# Mutating a nanobody against a RelE family toxin

The target is a type II toxin-antitoxin system RelE family toxin from Desulfovibrionaceae.

Target sequence: MYTIEFTPNARRQLKKAPKDMAVRILAALKQLAEAPYQNTNVKKLVGSDFYRLRVADWRVIYDIYDDKLVITVLEMGHRKEVYR

Starting nanobody, numbered sequentially along the chain: QVQLQESGGGLVQAGGSLRLTCALSERIPSYYNMGWFRQPPGKEREFVASLNRRNGKTHYTDSVKGRFTISRDNAENTLYLQMNSLKTEDTAVYYCAAGLAVSDDDTEYIRYWGQGTQVTVSS

Folding the sequences together gives this model.
């Protein structure tokens, strides 16, 4: 079972999330930690070493260290359209 | 707030060289990657190159491989794009970018964009 760690950015973002969404994100992260390579909501990000976990309209970006059994949550947020 | 500022653009004859510089106004998370995009006249912005800041790996779009080199100076918080053997097709506004992922398929994870610097390659 992997250990979940949060960067300062990720902790702040989780605290700012709606309460019901924060609960869902934490539940999804617990499931990820139990079976990180058996999750259909995960995508490897092209051009990086990181993965994205989808939780409804939110995206959780993380790194994974198989040798240490650690998942580091880097950032998370609502999928917003980028204004140009 | 974080700002990316490009410099080094200009007018150059085909076959010439330019070196673009991107200066960051503040430190960004160490796990952010950086890269360059460009927007040719009348076309959509396209990926040029990326640098993984954690392991130093680089990626280039096919049309610039062997001619362009992305690099950085960690001490000065600066990203470079050395452009050699320039072609008229390289004419574009060049943008520095930084974020969790910098790739040719998806810009969703880019957090910071520069304002752009014009590169014009005359024949």
């Amino acid at each position: 079972m992997y250990t979940i760690e949060f960067t300062p950015n990720a902790r702040r973002q989780l605290k700012k999330a709606p309460k019901d969404m924060a609960v869902r994100i934490l539940a999804a992260l617990k499931q990820l930690a139990e079976a990180p390579y058996q999750n259909t909501n995960v995508k490897k990000l092209v051009g990086s070493d990181f993965y994205r976990l989808r939780v409804a309209d939110w995206r959780v970006i993380y790194d994974i260290y198989d040798d240490k059994l650690v998942i580091t949550v880097l950032e998370m947020g609502h999928r917003k359209e980028v204004y140009r | 707030q974080v700002q990316l500022q490009e410099s080094g653009g200009g007018l150059v004859q085909a076959g010439g060289s330019l070196r673009l510089t991107c200066a960051l106004s503040e430190r960004i998370p160490s796990y952010y990657n950086m890269g360059w995009f460009r927007q040719p006249p009348g076309k959509e912005r396209e990926f040029v190159a990326s640098l993984n800041r954690r392991n130093g790996k680089t990626h280039y779009t096919d049309s610039v491989k062997g001619r362009f080199t992305i690099s950085r100076d960690n001490a000065e918080n600066t990203l470079y794009l050395q452009m050699n053997s320039l072609k008229t097709e390289d004419t574009a506004v060049y943008y520095c970018a930084a974020g969790l992922a910098v790739s040719d398929d998806d810009t969703e994870y880019i957090r910071y964009w520069g304002q752009g610097t014009q590169v014009t390659v005359s024949s």

Every structure and every effect on binding described here is a computational prediction, not a measurement.

## 1. p.Ser103Ile

Q: Relative to the starting nanobody, is the p.Ser103Ile mutant a tighter or a looser binder?

A: Looser, by prediction. In the binder's CDR3, Ser103 rests against target loop residue Val46. Isoleucine also reaches target Gly47, but binder Arg54 loses its hydrogen bond to target Tyr65. The added nonpolar bulk may shift the fit. The parent sequence, meaning the best design so far, stays unchanged.

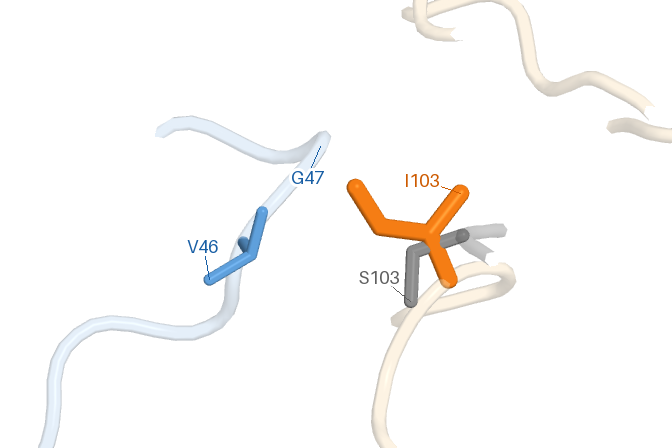
The p.Ser103Ile site, with the old side chain gray, the new one orange, and target Val46 and Gly47 blue. These views use one predicted model apiece and draw its polar contacts as dashes; a bond that most other predictions lack is treated as absent in the text.

## 2. p.Arg54Ser/p.Ala101Leu

Q: Would p.Arg54Ser/p.Ala101Leu make a stronger or a weaker candidate?

A: Far weaker, the prediction suggests. In the parent sequence, CDR2 Arg54 lies against target Phe50, forms a salt bridge with target Asp63 and hydrogen-bonds to target Tyr65. CDR3 Ala101 meets target Leu45. The mutant cannot be placed reliably, and lost charge, crowding by leucine or both could be responsible.

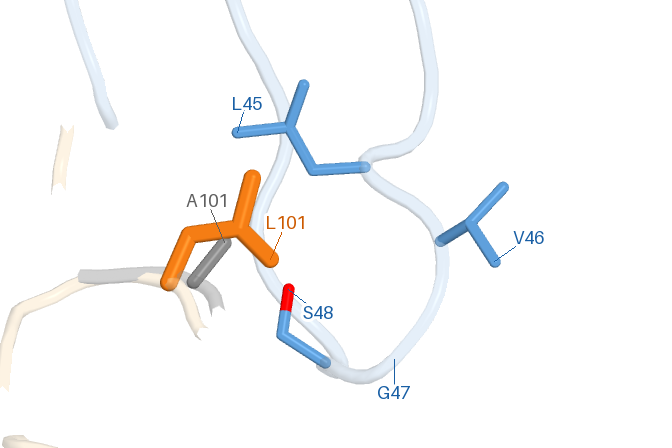
The p.Ala101Leu site with target Leu45, Val46, Gly47 and Ser48.

## 3. p.Tyr32Phe

Q: For p.Tyr32Phe, in which direction does binding change, if at all?

A: Sharply downward in the prediction. The binder's CDR1 Tyr32 presses against Glu75 on a target strand and hydrogen-bonds to it. Phenylalanine keeps the ring but lacks the hydroxyl, and no dependable complex emerges. That hydroxyl's bond to the acidic residue therefore appears important.

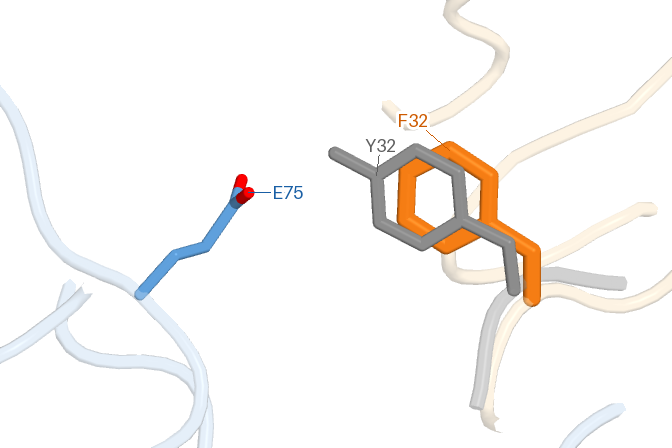
The p.Tyr32Phe site with target Glu75.

## 4. p.Arg54Asn

Q: Does p.Arg54Asn render the binder less or more effective?

A: Less effective, as modelled. Whereas binder Arg54 engages target Phe50, Asp63 and Tyr65, the shorter, neutral asparagine only grazes target Asp49. This isolated mutation suggests that the position needs length, positive charge or both.

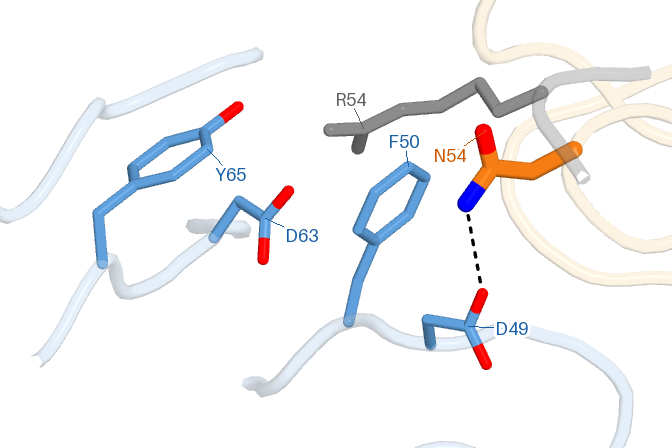
The p.Arg54Asn site with target Asp49, Phe50, Asp63 and Tyr65.

## 5. p.Thr107Gly/p.Arg111Ala

Q: Does p.Thr107Gly/p.Arg111Ala bind less or more avidly than the parent sequence?

A: Less avidly, by computation. CDR3 position 107 has no lasting target contact before or after, while Ala111 gives up arginine's salt bridge to target Glu75. Binder Tyr31 gains a hydrogen bond to that glutamate, but binder Leu100 leaves target Phe50 and Leu74. The lost charge may matter, as may glycine's added flexibility.

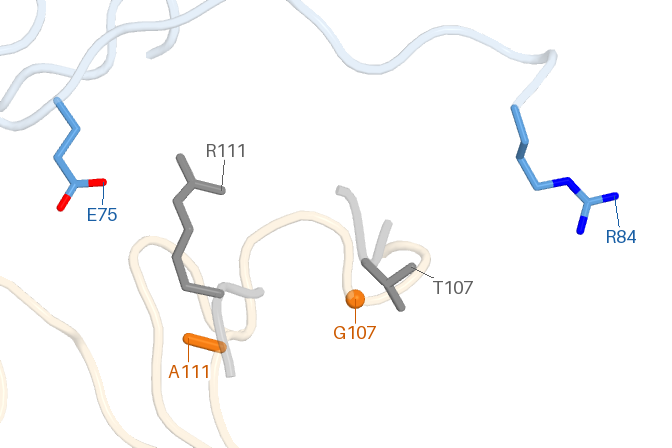
The p.Thr107Gly/p.Arg111Ala sites with target Glu75 and Arg84.

## 6. p.Asp105Ser/p.Arg111Asp

Q: Would p.Asp105Ser/p.Arg111Asp help or hurt the interaction?

A: It is predicted to hurt. In the parent sequence, CDR3 Asp105 only brushes target Val46, while Arg111 pairs with target Glu75. An aspartate at 111 could repel that glutamate, but the mutant's placement is uncertain and the mutations cannot be judged separately.

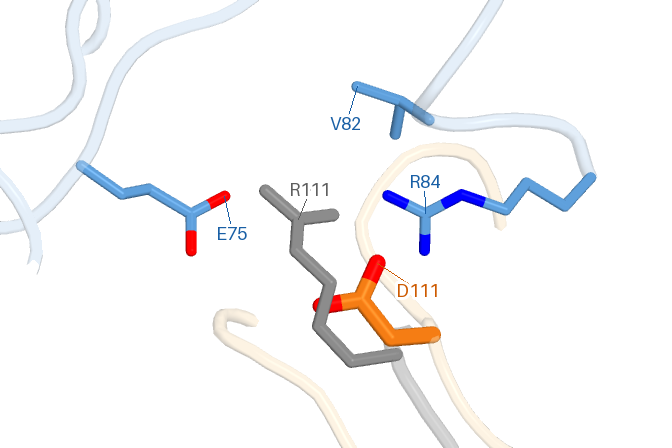
The p.Arg111Asp site with target Glu75, Val82 and Arg84.

## 7. p.Asn55Arg/p.Tyr109Asn

Q: Relative to the parent sequence, is p.Asn55Arg/p.Tyr109Asn a tighter or a looser binder?

A: Much looser, as modelled. The binder's CDR2 Asn55 hydrogen-bonds to target Asp49, and its CDR3 Tyr109 covers target Leu45 and Ile61. Small, polar asparagine probably suits that hydrophobic patch poorly, and arginine may be too long at 55 despite its complementary charge. Without a trustworthy complex, neither explanation is settled.

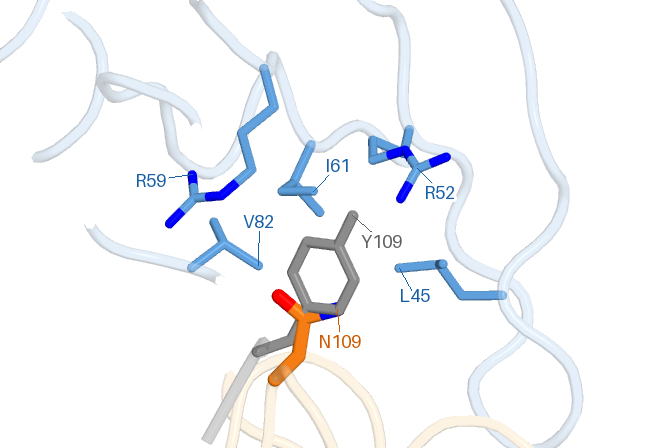
The p.Tyr109Asn site with target Leu45, Arg52, Arg59 and Ile61.

## 8. p.Arg54Phe/p.Val102Trp

Q: Would p.Arg54Phe/p.Val102Trp make a stronger or a weaker candidate?

A: A far weaker one is expected. Phenylalanine cannot reproduce binder Arg54's salt bridge to target Asp63 or its hydrogen bond to target Tyr65. CDR3 Val102 just skims target Gly47, where tryptophan may be too bulky. The mutant finds no convincing orientation, and either mutation could contribute.

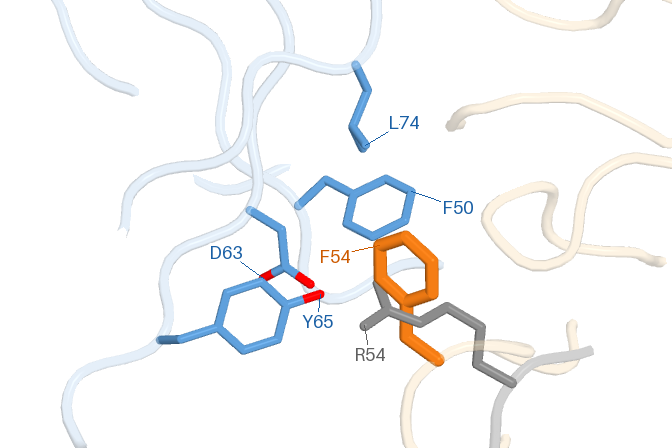
The p.Arg54Phe site with target Phe50, Asp63, Tyr65 and Leu74.

## 9. p.Tyr109Ile

Q: For p.Tyr109Ile, which way does binding move, if at all?

A: Downward: predicted binding deteriorates. Binder Tyr109 lies over target Leu45 and Ile61, while the mutant's contacts cannot be assigned with confidence. Hydrophobic character alone seems insufficient here, perhaps because branched isoleucine lacks tyrosine's reach and flat ring.

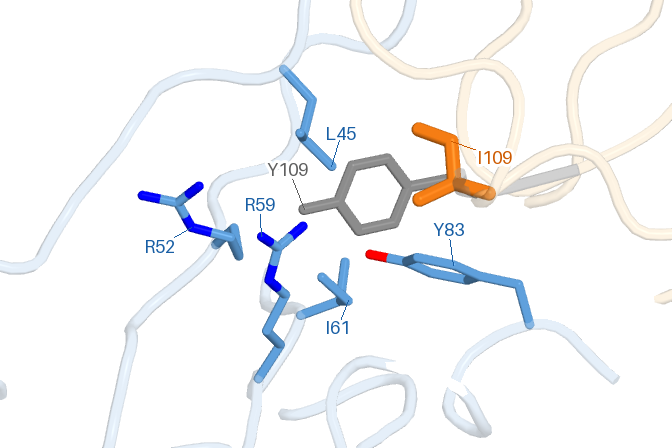
The p.Tyr109Ile site with target Leu45, Arg52, Arg59, Ile61 and Tyr83.

## 10. p.Tyr32Leu/p.Arg54Phe

Q: Does p.Tyr32Leu/p.Arg54Phe render the binder less or more effective?

A: Far less effective, by prediction. Nonpolar side chains replace the binder's partners for target Glu75 and Asp63, and no reliable arrangement results. This agrees with the single mutations at 32 and 54: these acidic target residues seem to need hydrogen-bond donors or positive charge.

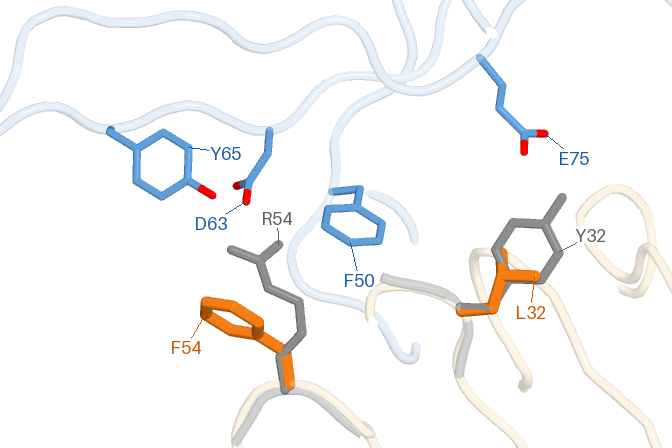
The p.Tyr32Leu/p.Arg54Phe mutant laid onto the parent sequence's pose, with target Phe50, Asp63, Tyr65 and Glu75.

## 11. p.Asn52Tyr

Q: Does p.Asn52Tyr bind less or more avidly than the parent sequence?

A: More avidly, as computed. CDR2 Asn52 hydrogen-bonds to target Asp49. Tyrosine instead lies along the target's Gly47, Ser48 and Asp49 and bonds to the backbone of that serine. A broad ring with a polar tip plausibly suits this loop's accessible backbone.

Elsewhere, binder Tyr31 gains contact with target Thr7 and a hydrogen bond to target Glu75. Binder Arg54 shifts its packing from target Phe50 to Tyr65, and binder Asn33 loses its bond to the target's Gly47 backbone. This mutant becomes the parent sequence.

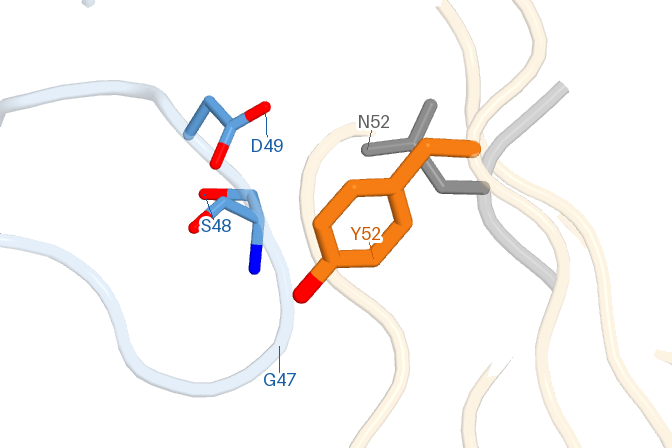
The p.Asn52Tyr site with target Gly47, Ser48 and Asp49.

## 12. p.Val102Ile/p.Arg111Lys

Q: Would p.Val102Ile/p.Arg111Lys help or hurt the interaction?

A: It is predicted to help. Binder position 102 makes the same backbone-to-backbone hydrogen bond with target Gly47 before and after. Binder Arg111 by now only grazes target Glu75, and lysine has no persistent contact. These contacts do not explain the gain. Both mutations are carried forward.

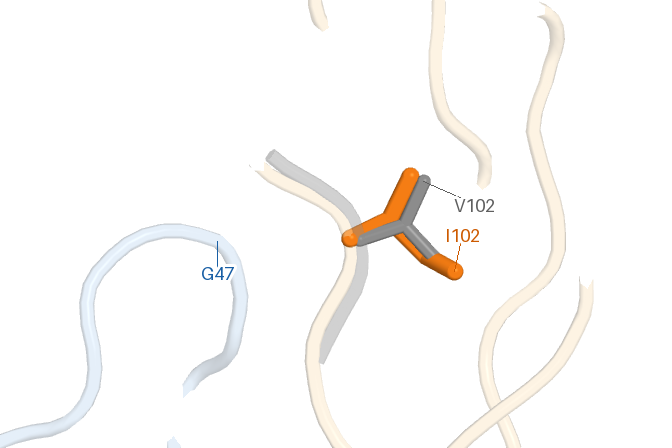
The p.Val102Ile site with target Gly47.

## 13. p.Arg54Lys/p.Asp106Asn

Q: Relative to the parent sequence, is p.Arg54Lys/p.Asp106Asn a tighter or a looser binder?

A: Tighter, as modelled. Binder Lys54 preserves arginine's packing and salt bridge with target Asp63. In CDR3, Asp106 hardly meets target Lys43, whereas Asn106 hydrogen-bonds to the backbone of target Val46. Unlike a carboxylate, an amide can donate such a bond, which may help, though neither mutation is tested alone. Both join the parent sequence.

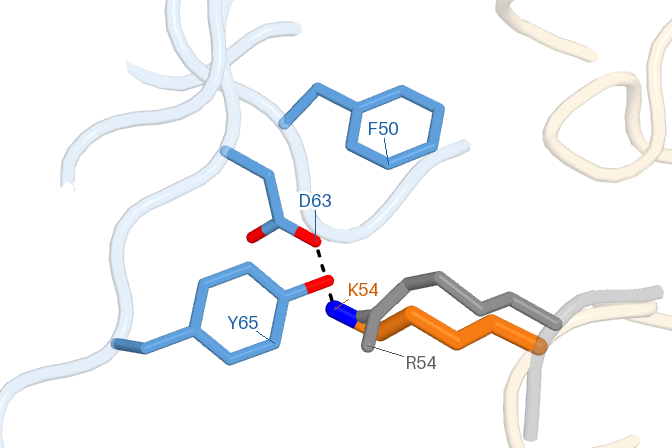
The p.Arg54Lys site with target Phe50, Asp63 and Tyr65.

## 14. p.Tyr52Ser/p.Ile102Val

Q: Would p.Tyr52Ser/p.Ile102Val make a stronger or a weaker candidate?

A: Weaker, the prediction suggests. Binder Ser52 hydrogen-bonds to target Asp49 but gives up tyrosine's packing and backbone bonds along that loop. Binder Val102 keeps the backbone bond to target Gly47.

Binder Lys57 loses a salt bridge to target Asp49, and binder Ala101 leaves target Gly47. In exchange, the binder's Asn33 bonds to that glycine's backbone and its Tyr31 meets target Phe50. Losing the ring is a plausible cost, but the reversion at 102 may contribute.

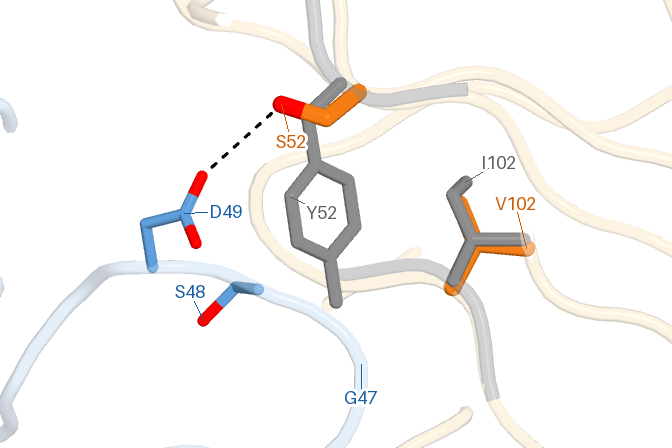
The p.Tyr52Ser/p.Ile102Val sites with target Gly47, Ser48 and Asp49.

## 15. p.Tyr52Arg/p.Ser103Leu

Q: For p.Tyr52Arg/p.Ser103Leu, what is the direction of any change in binding?

A: Steeply downward, by computation. Binder Arg52 retains contact with target Gly47 and forms a salt bridge with target Asp49, but no longer engages target Ser48. Binder Lys57 loses its own bridge to that aspartate, so the charge pairing may simply change hands.

Binder Ser103 sits against target Val46 and bonds to its backbone, whereas leucine merely brushes target Gly47. Binder Ala101 parts from target Leu45 and Gly47, although binder Tyr31 gains target Phe50. As with isoleucine earlier, nonpolar bulk at 103 may fit poorly, but its share of the loss is unknown.

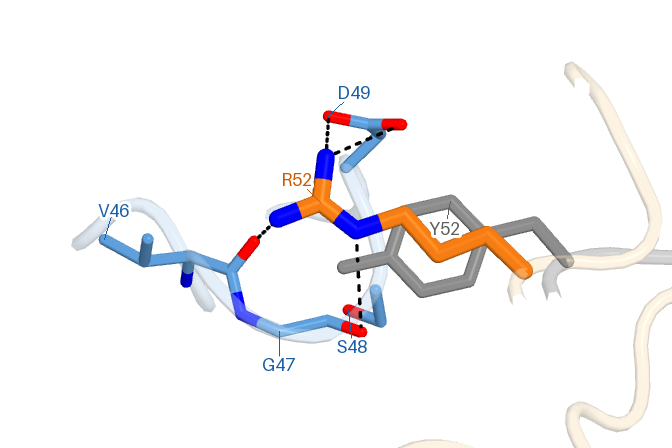
The p.Tyr52Arg site with target Val46, Gly47, Ser48 and Asp49.

## 16. p.Lys54Arg/p.Leu100Ala

Q: Does p.Lys54Arg/p.Leu100Ala render the binder less or more effective?

A: Much less effective, by prediction. CDR3 Leu100 nestles among target Phe50, Ile61, Leu74 and Glu75, while alanine makes only glancing contacts. Binder Tyr31 loses contact with target Thr7 and its hydrogen bond to target Asn9, and binder Tyr32 loses its bond to target Glu75. Binder Arg54 keeps the bridge to target Asp63 and meets target Tyr65. An underfilled hydrophobic patch is thus the likelier cause, though it is not isolated. The parent sequence stands.

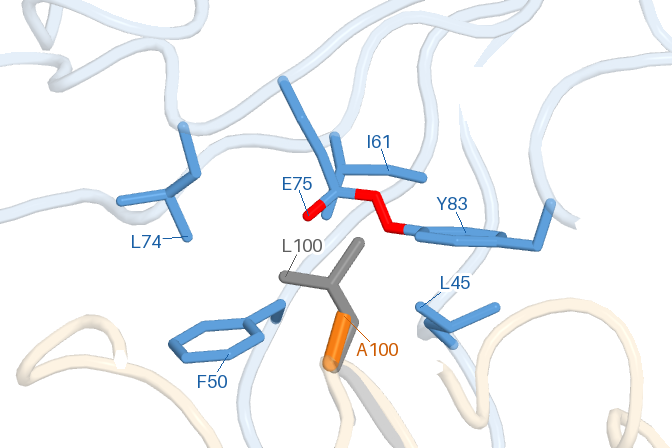
The p.Leu100Ala site with target Phe50, Ile61, Leu74 and Glu75.

## The resulting design

The best design is mutant 13, carrying p.Asn52Tyr/p.Arg54Lys/p.Val102Ile/p.Asp106Asn/p.Arg111Lys. It is predicted to bind far better than the starting nanobody, with a confidently modelled interface.

Final sequence: QVQLQESGGGLVQAGGSLRLTCALSERIPSYYNMGWFRQPPGKEREFVASLYRKNGKTHYTDSVKGRFTISRDNAENTLYLQMNSLKTEDTAVYYCAAGLAISDDNTEYIKYWGQGTQVTVSS

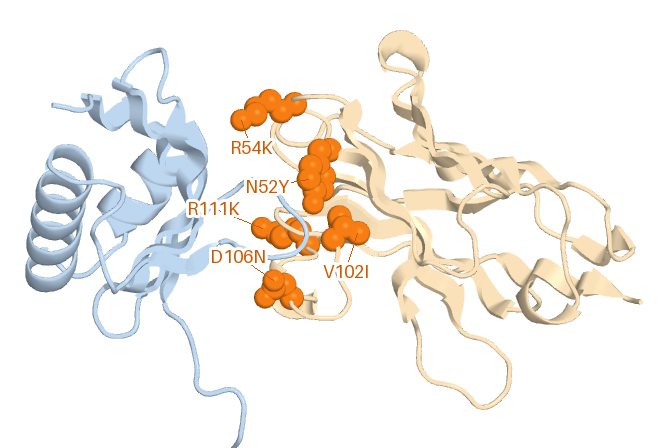
The whole final complex, with the target pale blue, the binder pale orange and side chains that differ from the start as orange spheres.

## What this target wants from a binder

On the target's hydrophobic surface, the predictions favor substantial side chains: binder Leu100 against target Phe50, Ile61 and Leu74, and aromatic binder Tyr109 over target Leu45 and Ile61.

At the acidic residues, they favor donors and positive charge. The binder's Tyr31 and Tyr32 hydrogen-bond to target Glu75, lysine or arginine at binder position 54 pairs with target Asp63, and the binder's Asn55 and Lys57 engage target Asp49.

Along the target loop from Val46 to Asp49, they favor close packing and hydrogen bonds to the backbone. The binder supplies these through Tyr52, compact Ala101, the main chain of Ile102, and polar Ser103 and Asn106.

The predictions argue against removing the binder's hydroxyl at 32, the charge at 54 or the ring at 109, and against nonpolar bulk at 103. Paired mutations also suggest, less directly, avoiding serine or arginine at 52, alanine at 100, leucine at 101, tryptophan at 102, and alanine or aspartate at 111.